Client: The target is a DUF6985 domain-containing protein from Shewanella: MIHIFEQLTFRGFGWRTLMFSELMAAEVQLIVEGSADKPPQDWQRRTLDKFISLQRRLEIPVYRAIHAYYLDTIKERQVVEPIDIEQLKQQLTPTGIIINDLSEDDEEIGLLFECRWDPEHGLGVRLARWQIDEVGGQDICW

The starting minibinder is: SLEKRAYSAIERARKLGITGLDNPEALEILEEILSILVYMRSEEAKERVLRDLGKYVSEEALNFVKEDPNEYIYERDNQ

This is the structural model for those sequences.
Amino acid sequence: MIHIFEQLTFRGFGWRTLMFSELMAAEVQLIVEGSADKPPQDWQRRTLDKFISLQRRLEIPVYRAIHAYYLDTIKERQVVEPIDIEQLKQQLTPTGIIINDLSEDDEEIGLLFECRWDPEHGLGVRLARWQIDEVGGQDICW
Amino acid sequence: SLEKRAYSAIERARKLGITGLDNPEALEILEEILSILVYMRSEEAKERVLRDLGKYVSEEALNFVKEDPNEYIYERDNQ
Repeated sequence: MIHIFEQLTFRGFGWRTLMFSELMAAEVQLIVEGSADKPPQDWQRRTLDKFISLQRRLEIPVYRAIHAYYLDTIKERQVVEPIDIEQLKQQLTPTGIIINDLSEDDEEIGLLFECRWDPEHGLGVRLARWQIDEVGGQDICW
Repeated sequence: SLEKRAYSAIERARKLGITGLDNPEALEILEEILSILVYMRSEEAKERVLRDLGKYVSEEALNFVKEDPNEYIYERDNQ
């Protein structure tokens, strides 16, 4: 069985390859944070493996959290007809999954999207220990 | 977060005392900050980072991290 970590190549802040995400229903860039002379670590591999096994159960919580963030963002704008979750998904383009190199115990995953209502910042979801830790611009996930 | 990473590097720059680009440790910190700024999407956050870095480093060092990020990435990634 060939693990996706064997396909990683270093570029920028991390080791990268394409992978299909069942949670996001898209092919996205997997980014395993690290440096050119520090290859992906075994614990980062274990974090990814656990995400793959759990990701179907995370889909609803993730998109509900994104929708809650959207609603909070627009509430001071007095939007009359906010979009629902299915319409929200149409405004998002999944782009990446980040496995951090900072803390094994936190089991952090970043989910990255381009976002039509905020193209400057995009949208990021940070998971920690398989719970939604923060939703914001993509910068929170790095 | 990228902003938190940038401020961690700024603190290391402050403690080191960066006066020019010929100290390898100084250059590593500045290259780290430049890389963070290249990936950072928030323009407001970039402005804060540059303003606060400028308090602790020479004008030469500050100009280094203000270089064209596309040219810096191209040269780094294609060497």

Consultant: All structures here are modeled, and every effect on binding is a prediction, not a measurement.

Client: What happens with alanine in place of the binder's Leu34 and aspartate in place of Ser35, both in helix 2?

Consultant: The pair is expected to help and becomes the incumbent. Ser35 only leans on the target's Phe13. With the binder slightly repositioned, Asp35 also touches the target's Gly12, hydrogen-bonds to the Phe13 backbone and forms a salt bridge with Arg16. Position 34 has no lasting contact either way. The new charge pairing is the likelier cause, though the substitutions are not separated.

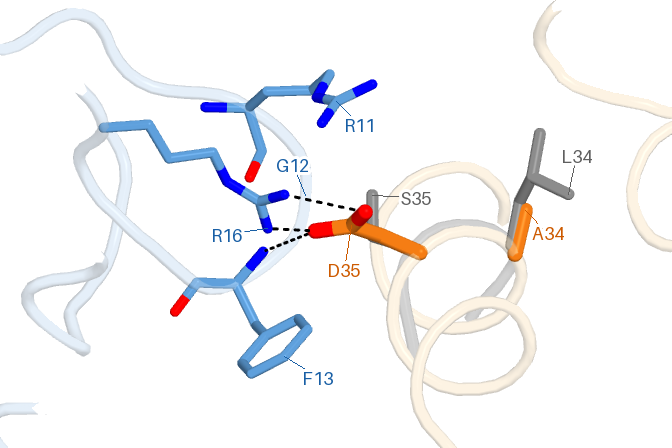
Aspartate in place of Ser35 and alanine in place of Leu34 near the target's Arg11, Gly12, Phe13 and Arg16, with old side chains gray, new ones orange and target residues blue. In every panel, a dashed line is a polar contact in that particular model; only those that persist from model to model count as bonds in the text.

Client: Next round: serine in place of Asp35, threonine in place of Ile36 and threonine in place of Arg41?

Consultant: This scores far below the incumbent, with no reliable binding arrangement. The binder's Arg41, in the loop after helix 2, normally pairs with the target's Glu114, hydrogen-bonds to Gln138 and the backbone of Pro119 and Glu120, and lies against His121. Threonine lacks its reach and charge. However, Asp35's salt bridge and Ile36's contact with the target's Phe13 are also at stake.

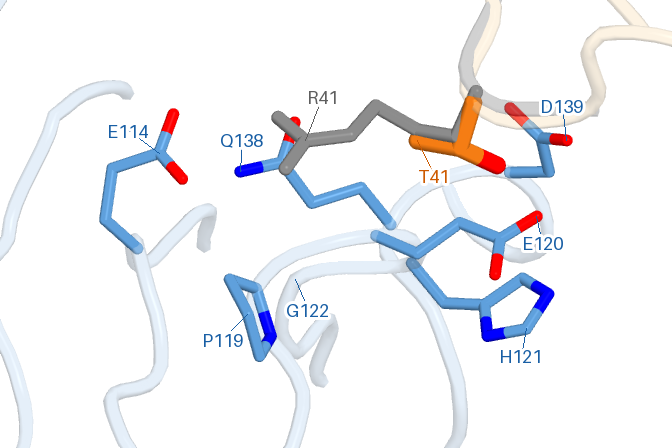
Threonine in place of Arg41 beside the target's Glu114, Pro119, Glu120 and Gln138.

Client: And phenylalanine in place of Arg41 alone?

Consultant: It is expected to hurt badly, and again no convincing complex emerges. Phenylalanine offers bulk, but neither a positive charge for the target's Glu114 nor side-chain donors for the nearby backbone carbonyls. This site appears to need polar chemistry.

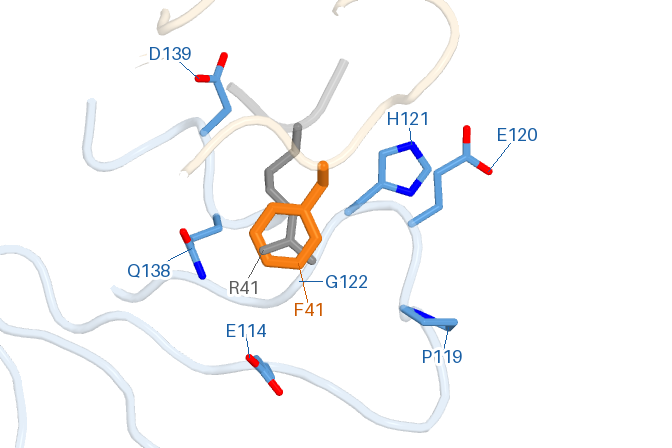
Phenylalanine in place of Arg41 beside the target's Glu114, Pro119, His121 and Gln138.

Client: What about methionine in place of Ser1, valine in place of Ile10 and arginine in place of Ser42?

Consultant: Together they score below the incumbent. At the binder's N-terminus, a backbone hydrogen bond with the target's Trp142 gives way to simple contact. Loop position 42 trades its backbone hydrogen bond to the target's Asp139 for a salt bridge, while position 10 in helix 1 stays off the interface. Losing backbone bonds may cost more than the charge pair returns.

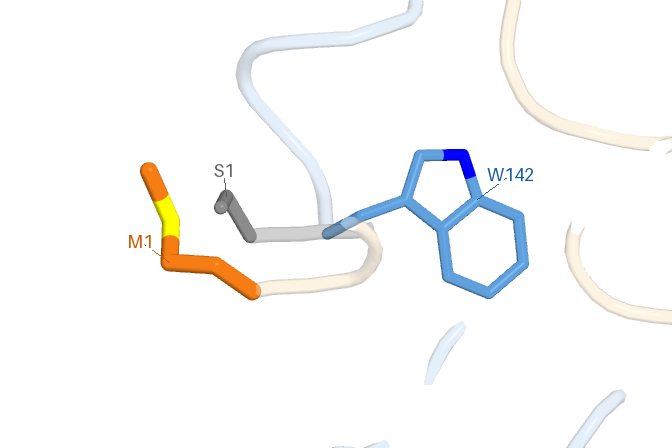
Methionine in place of Ser1 next to the target's Trp142.

Client: In helix 4, how about asparagine in place of Asp68, methionine in place of Pro69 and glutamine in place of Glu71?

Consultant: These score above the incumbent and are carried forward. None makes steady contact with the target, before or after. Yet the target's Arg11 gains a salt bridge from the binder's Glu75 and contacts from Tyr72 and Asp35, while the binder's Tyr39 loses some packing against Arg16. Removing a proline and two negative charges may let helix 4 settle closer, but no one substitution can be credited.

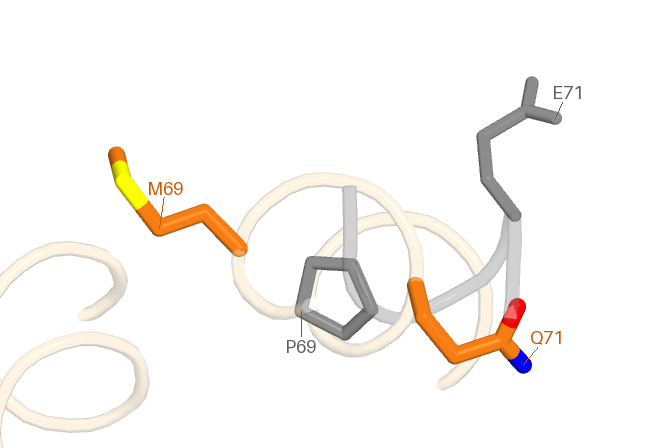
Glutamine in place of Glu71 and methionine in place of Pro69, with no target residue close enough to draw.

Client: Now serine in place of Glu32, leucine in place of Ile36 and proline in place of Tyr39, all in helix 2?

Consultant: The expected harm is large. Tyr39 nestles against the target's Phe13, Ile31 and Trp142 and hydrogen-bonds to Arg16; proline keeps only Phe13 and may distort the helix. Positions 32 and 36 lose touch with the target's Gly12 and Phe13, respectively. The binder also moves, breaking its Asp35 salt bridge to Arg11. The loss is probably shared.

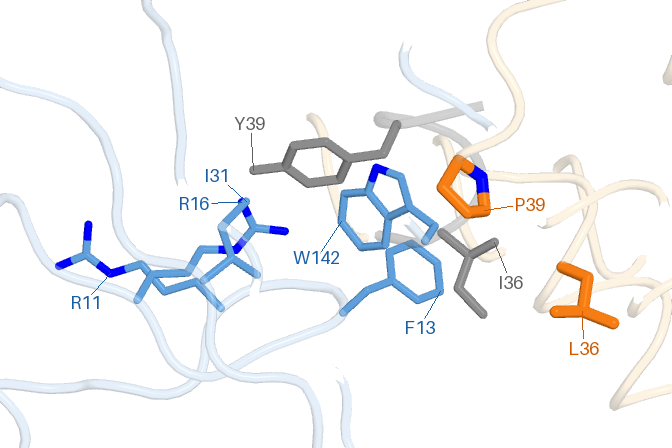
Proline in place of Tyr39 and leucine in place of Ile36 near the target's Phe13, Arg16, Ile31 and Trp142.

Client: What follows from proline in place of Asp35, aspartate in place of Met40 and lysine in place of Arg41?

Consultant: The variant scores far below the incumbent and finds no dependable position on the target. Proline cannot supply Asp35's salt bridges to the target's Arg11 and Arg16. Lysine retains a positive charge but lacks arginine's branched hydrogen-bonding head, and Met40 has no steady contact to lose. Whether lysine alone would be tolerated remains open.

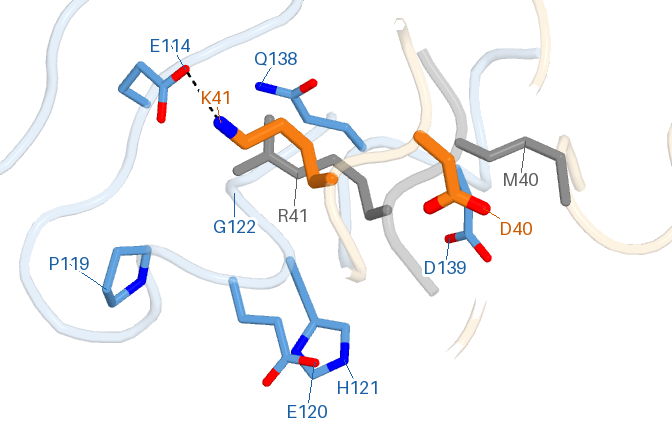
Lysine in place of Arg41 and aspartate in place of Met40 near the target's Glu114, Glu120, Gln138 and Asp139.

Client: Then valine in place of Leu2, asparagine in place of Glu28 and serine in place of Asp35?

Consultant: That is expected to hurt considerably. Ser35 touches only the target's Gly12, giving up the bonds to Arg11, Arg16 and Phe13, and the binder's Tyr72 and Glu75 also release Arg11. In helix 1, Val2 keeps the target's Trp142 but exchanges Phe13 for Asp139. Glu28 has only a glancing contact to lose. Weaker engagement of the target's arginines is a plausible contributor.

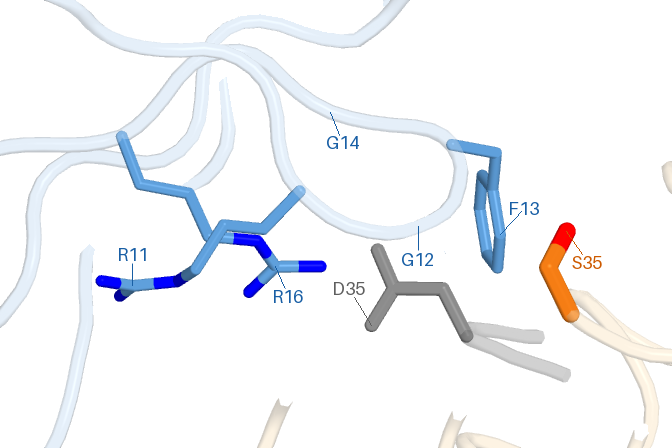
Serine in place of Asp35 near the target's Arg11, Gly12, Phe13 and Arg16.

Client: How does alanine in place of the binder's Glu31 fare?

Consultant: It scores about level with the incumbent, which stays. Either side chain merely grazes the target's Gly12, suggesting that this helix 2 position contributes little. New hydrogen bonds elsewhere bring no clear predicted gain.

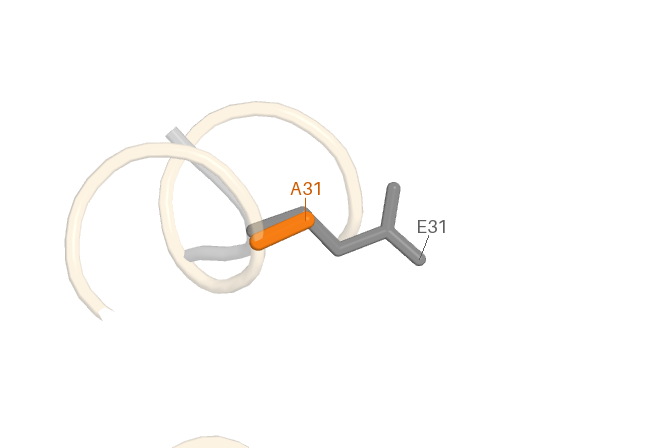
Alanine in place of Glu31, with no target residue close enough to draw.

Client: And leucine in place of Glu32, phenylalanine in place of Asp35 and tyrosine in place of Met40?

Consultant: They score far below the incumbent, leaving no trustworthy model of the complex. Glu32 normally rests against the target's Gly12, and Asp35 engages Arg11 and Arg16. Replacing both acids with hydrophobic groups probably suits that positively charged patch poorly, although Tyr40 could contribute too.

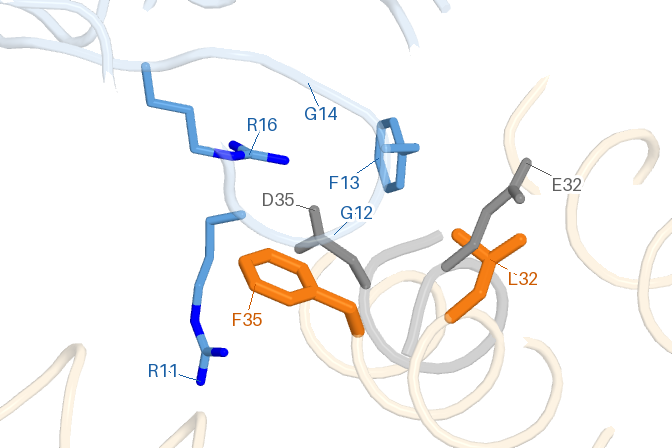
Phenylalanine in place of Asp35 and leucine in place of Glu32 near the target's Arg11, Phe13 and Arg16.

Client: What about just histidine in place of Glu32?

Consultant: It is expected to hurt. The contact moves from the target's Gly12 to Phe13, and the binder's Glu75 loses its salt bridge to Arg11, although the binder's Arg5 gains contact with Trp142. Glutamate may better suit the positive surroundings, even without a salt bridge of its own.

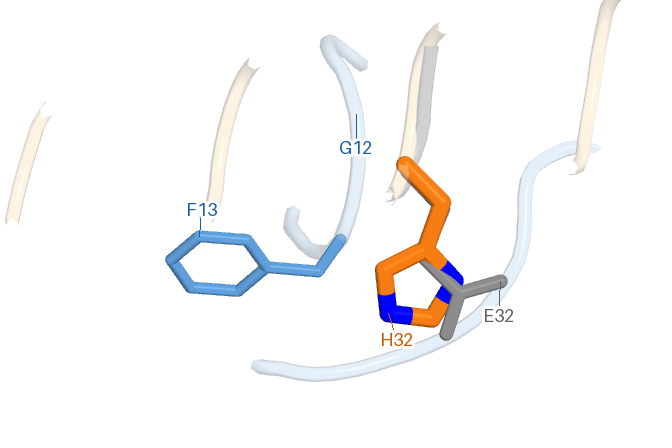
Histidine in place of Glu32 beside the target's Gly12 and Phe13.

Client: Next, glutamate in place of Asp35, leucine in place of Ile36 and serine in place of Arg41?

Consultant: This round scores far below the incumbent, with no credible docking. The first two substitutions preserve charge and hydrophobicity, respectively, but alter shape beside the target's Phe13. Serine cannot reproduce Arg41's links to the target's Glu114 and the neighboring backbone. That seems the likeliest cause, so this says little about Glu35 itself.

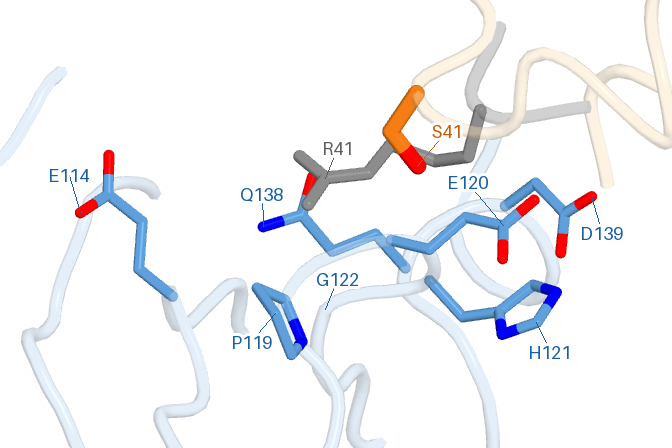
Serine in place of Arg41 beside the target's Glu114, Pro119, Glu120 and Gln138.

Client: What does glutamate in place of Leu2 do?

Consultant: On its own it is expected to hurt severely, and the binder's placement becomes uncertain. Leu2 sits against the aromatic rings of the target's Phe13 and Trp142. A carboxylate would be costly to bury there and might be repelled by the target's nearby Asp139.

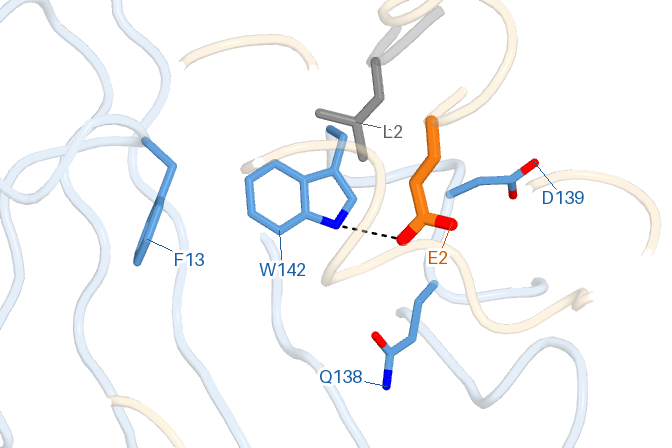
Glutamate in place of Leu2 near the target's Phe13, Asp139 and Trp142.

Client: How about isoleucine in place of Asp35, threonine in place of Arg41 and tyrosine in place of Glu75?

Consultant: The combination scores far below the incumbent and yields no reliable complex. It removes the binder's charged partners for the target's Arg11, Arg16 and Glu114 all at once. That plausibly explains the drop without apportioning it.

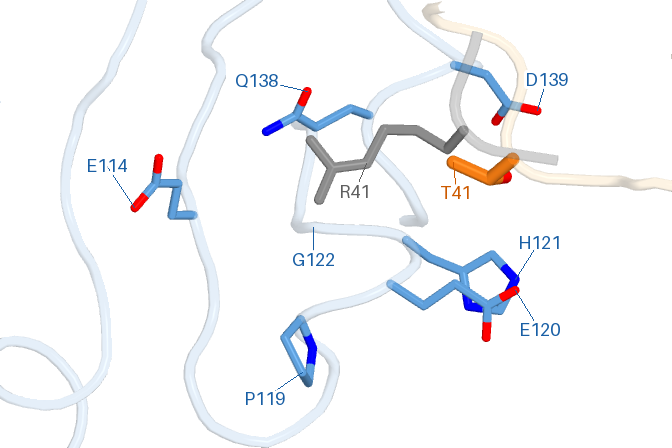
Threonine in place of Arg41 near the target's Glu114, Glu120, His121 and Gln138.

Client: And tryptophan in place of Arg41?

Consultant: It is expected to hurt greatly. Tryptophan does fill the site, touching the target's Glu114, Pro119 through Gly122 and Gln138, and keeps a hydrogen bond to the Pro119 backbone. But the Glu114 salt bridge and the bond to the Glu120 backbone vanish. As with phenylalanine, aromatic bulk apparently cannot replace arginine's charge and donors.

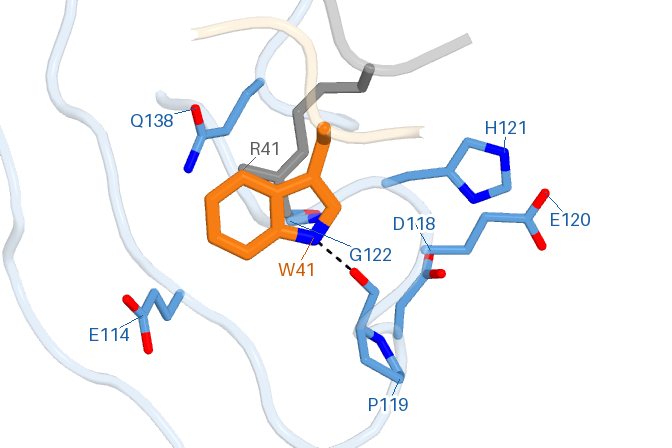
Tryptophan in place of Arg41 among the target's Glu114, Pro119, Glu120, His121 and Gln138.

Client: What about aspartate in place of Ser42?

Consultant: It scores above the incumbent and is kept. Ser42 has no steady contact in the incumbent, whereas Asp42 hydrogen-bonds through its backbone to the target's Asp139. The binder's Arg41 regains its hydrogen bond to Gln138, though Asp35 loses some packing against Arg11. The contacts do not explain why an acid suits a spot beside another acid; it may shape the binder's loop favorably.

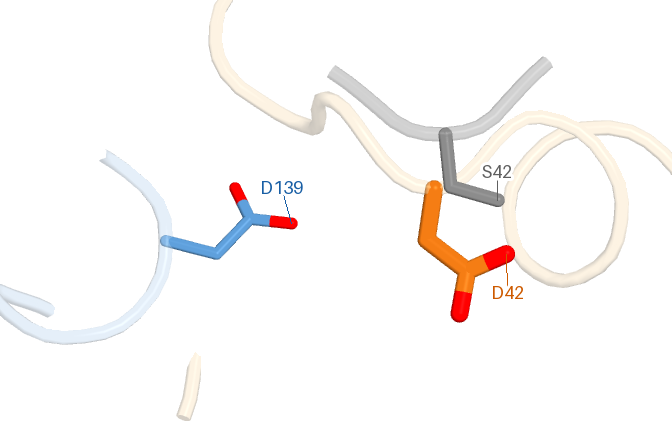
Aspartate in place of Ser42 beside the target's Asp139.

Client: Which design is best overall?

Consultant: That one, which scores far above the start and has a confidently predicted interface. It carries Ala34, Asp35, Asp42, Asn68, Met69 and Gln71: SLEKRAYSAIERARKLGITGLDNPEALEILEEIADILVYMRDEEAKERVLRDLGKYVSEEALNFVKENMNQYIYERDNQ

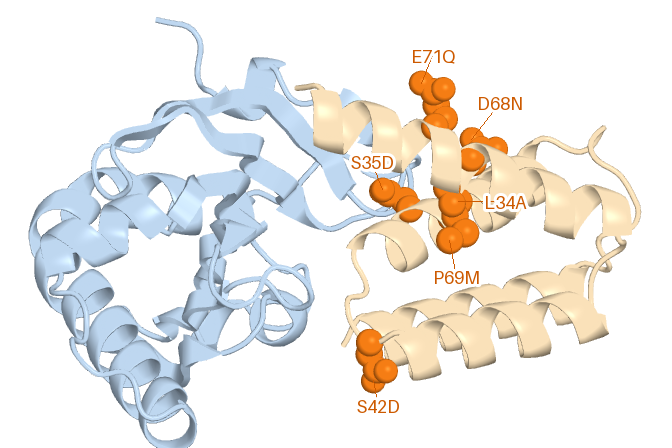
The whole final complex, with the target pale blue, the binder pale orange and side chains that differ from the start as orange spheres.

Client: So what does this target want from a binder?

Consultant: The predictions favor arginine at binder position 41, reaching the target's Glu114, Gln138 and the backbone of Pro119 and Glu120, with aspartate beside it at 42. They favor aspartate at 35 facing the target's Arg11 and Arg16, supported by the binder's Tyr72 and Glu75 at Arg11, and glutamate over histidine at 32.

The binder's Leu2, Ile36 and Tyr39 supply hydrophobic contact with the target's Phe13, and Leu2 and Tyr39 also cover Trp142. The binder's Arg5 pairs with the target's Glu33 and Asp101, though it is never varied.

The clearest things to avoid are aromatic residues at 41 and an acid at 2. Replacing Asp35 or putting proline at 39 also looks unfavorable, but that evidence comes only from combined substitutions.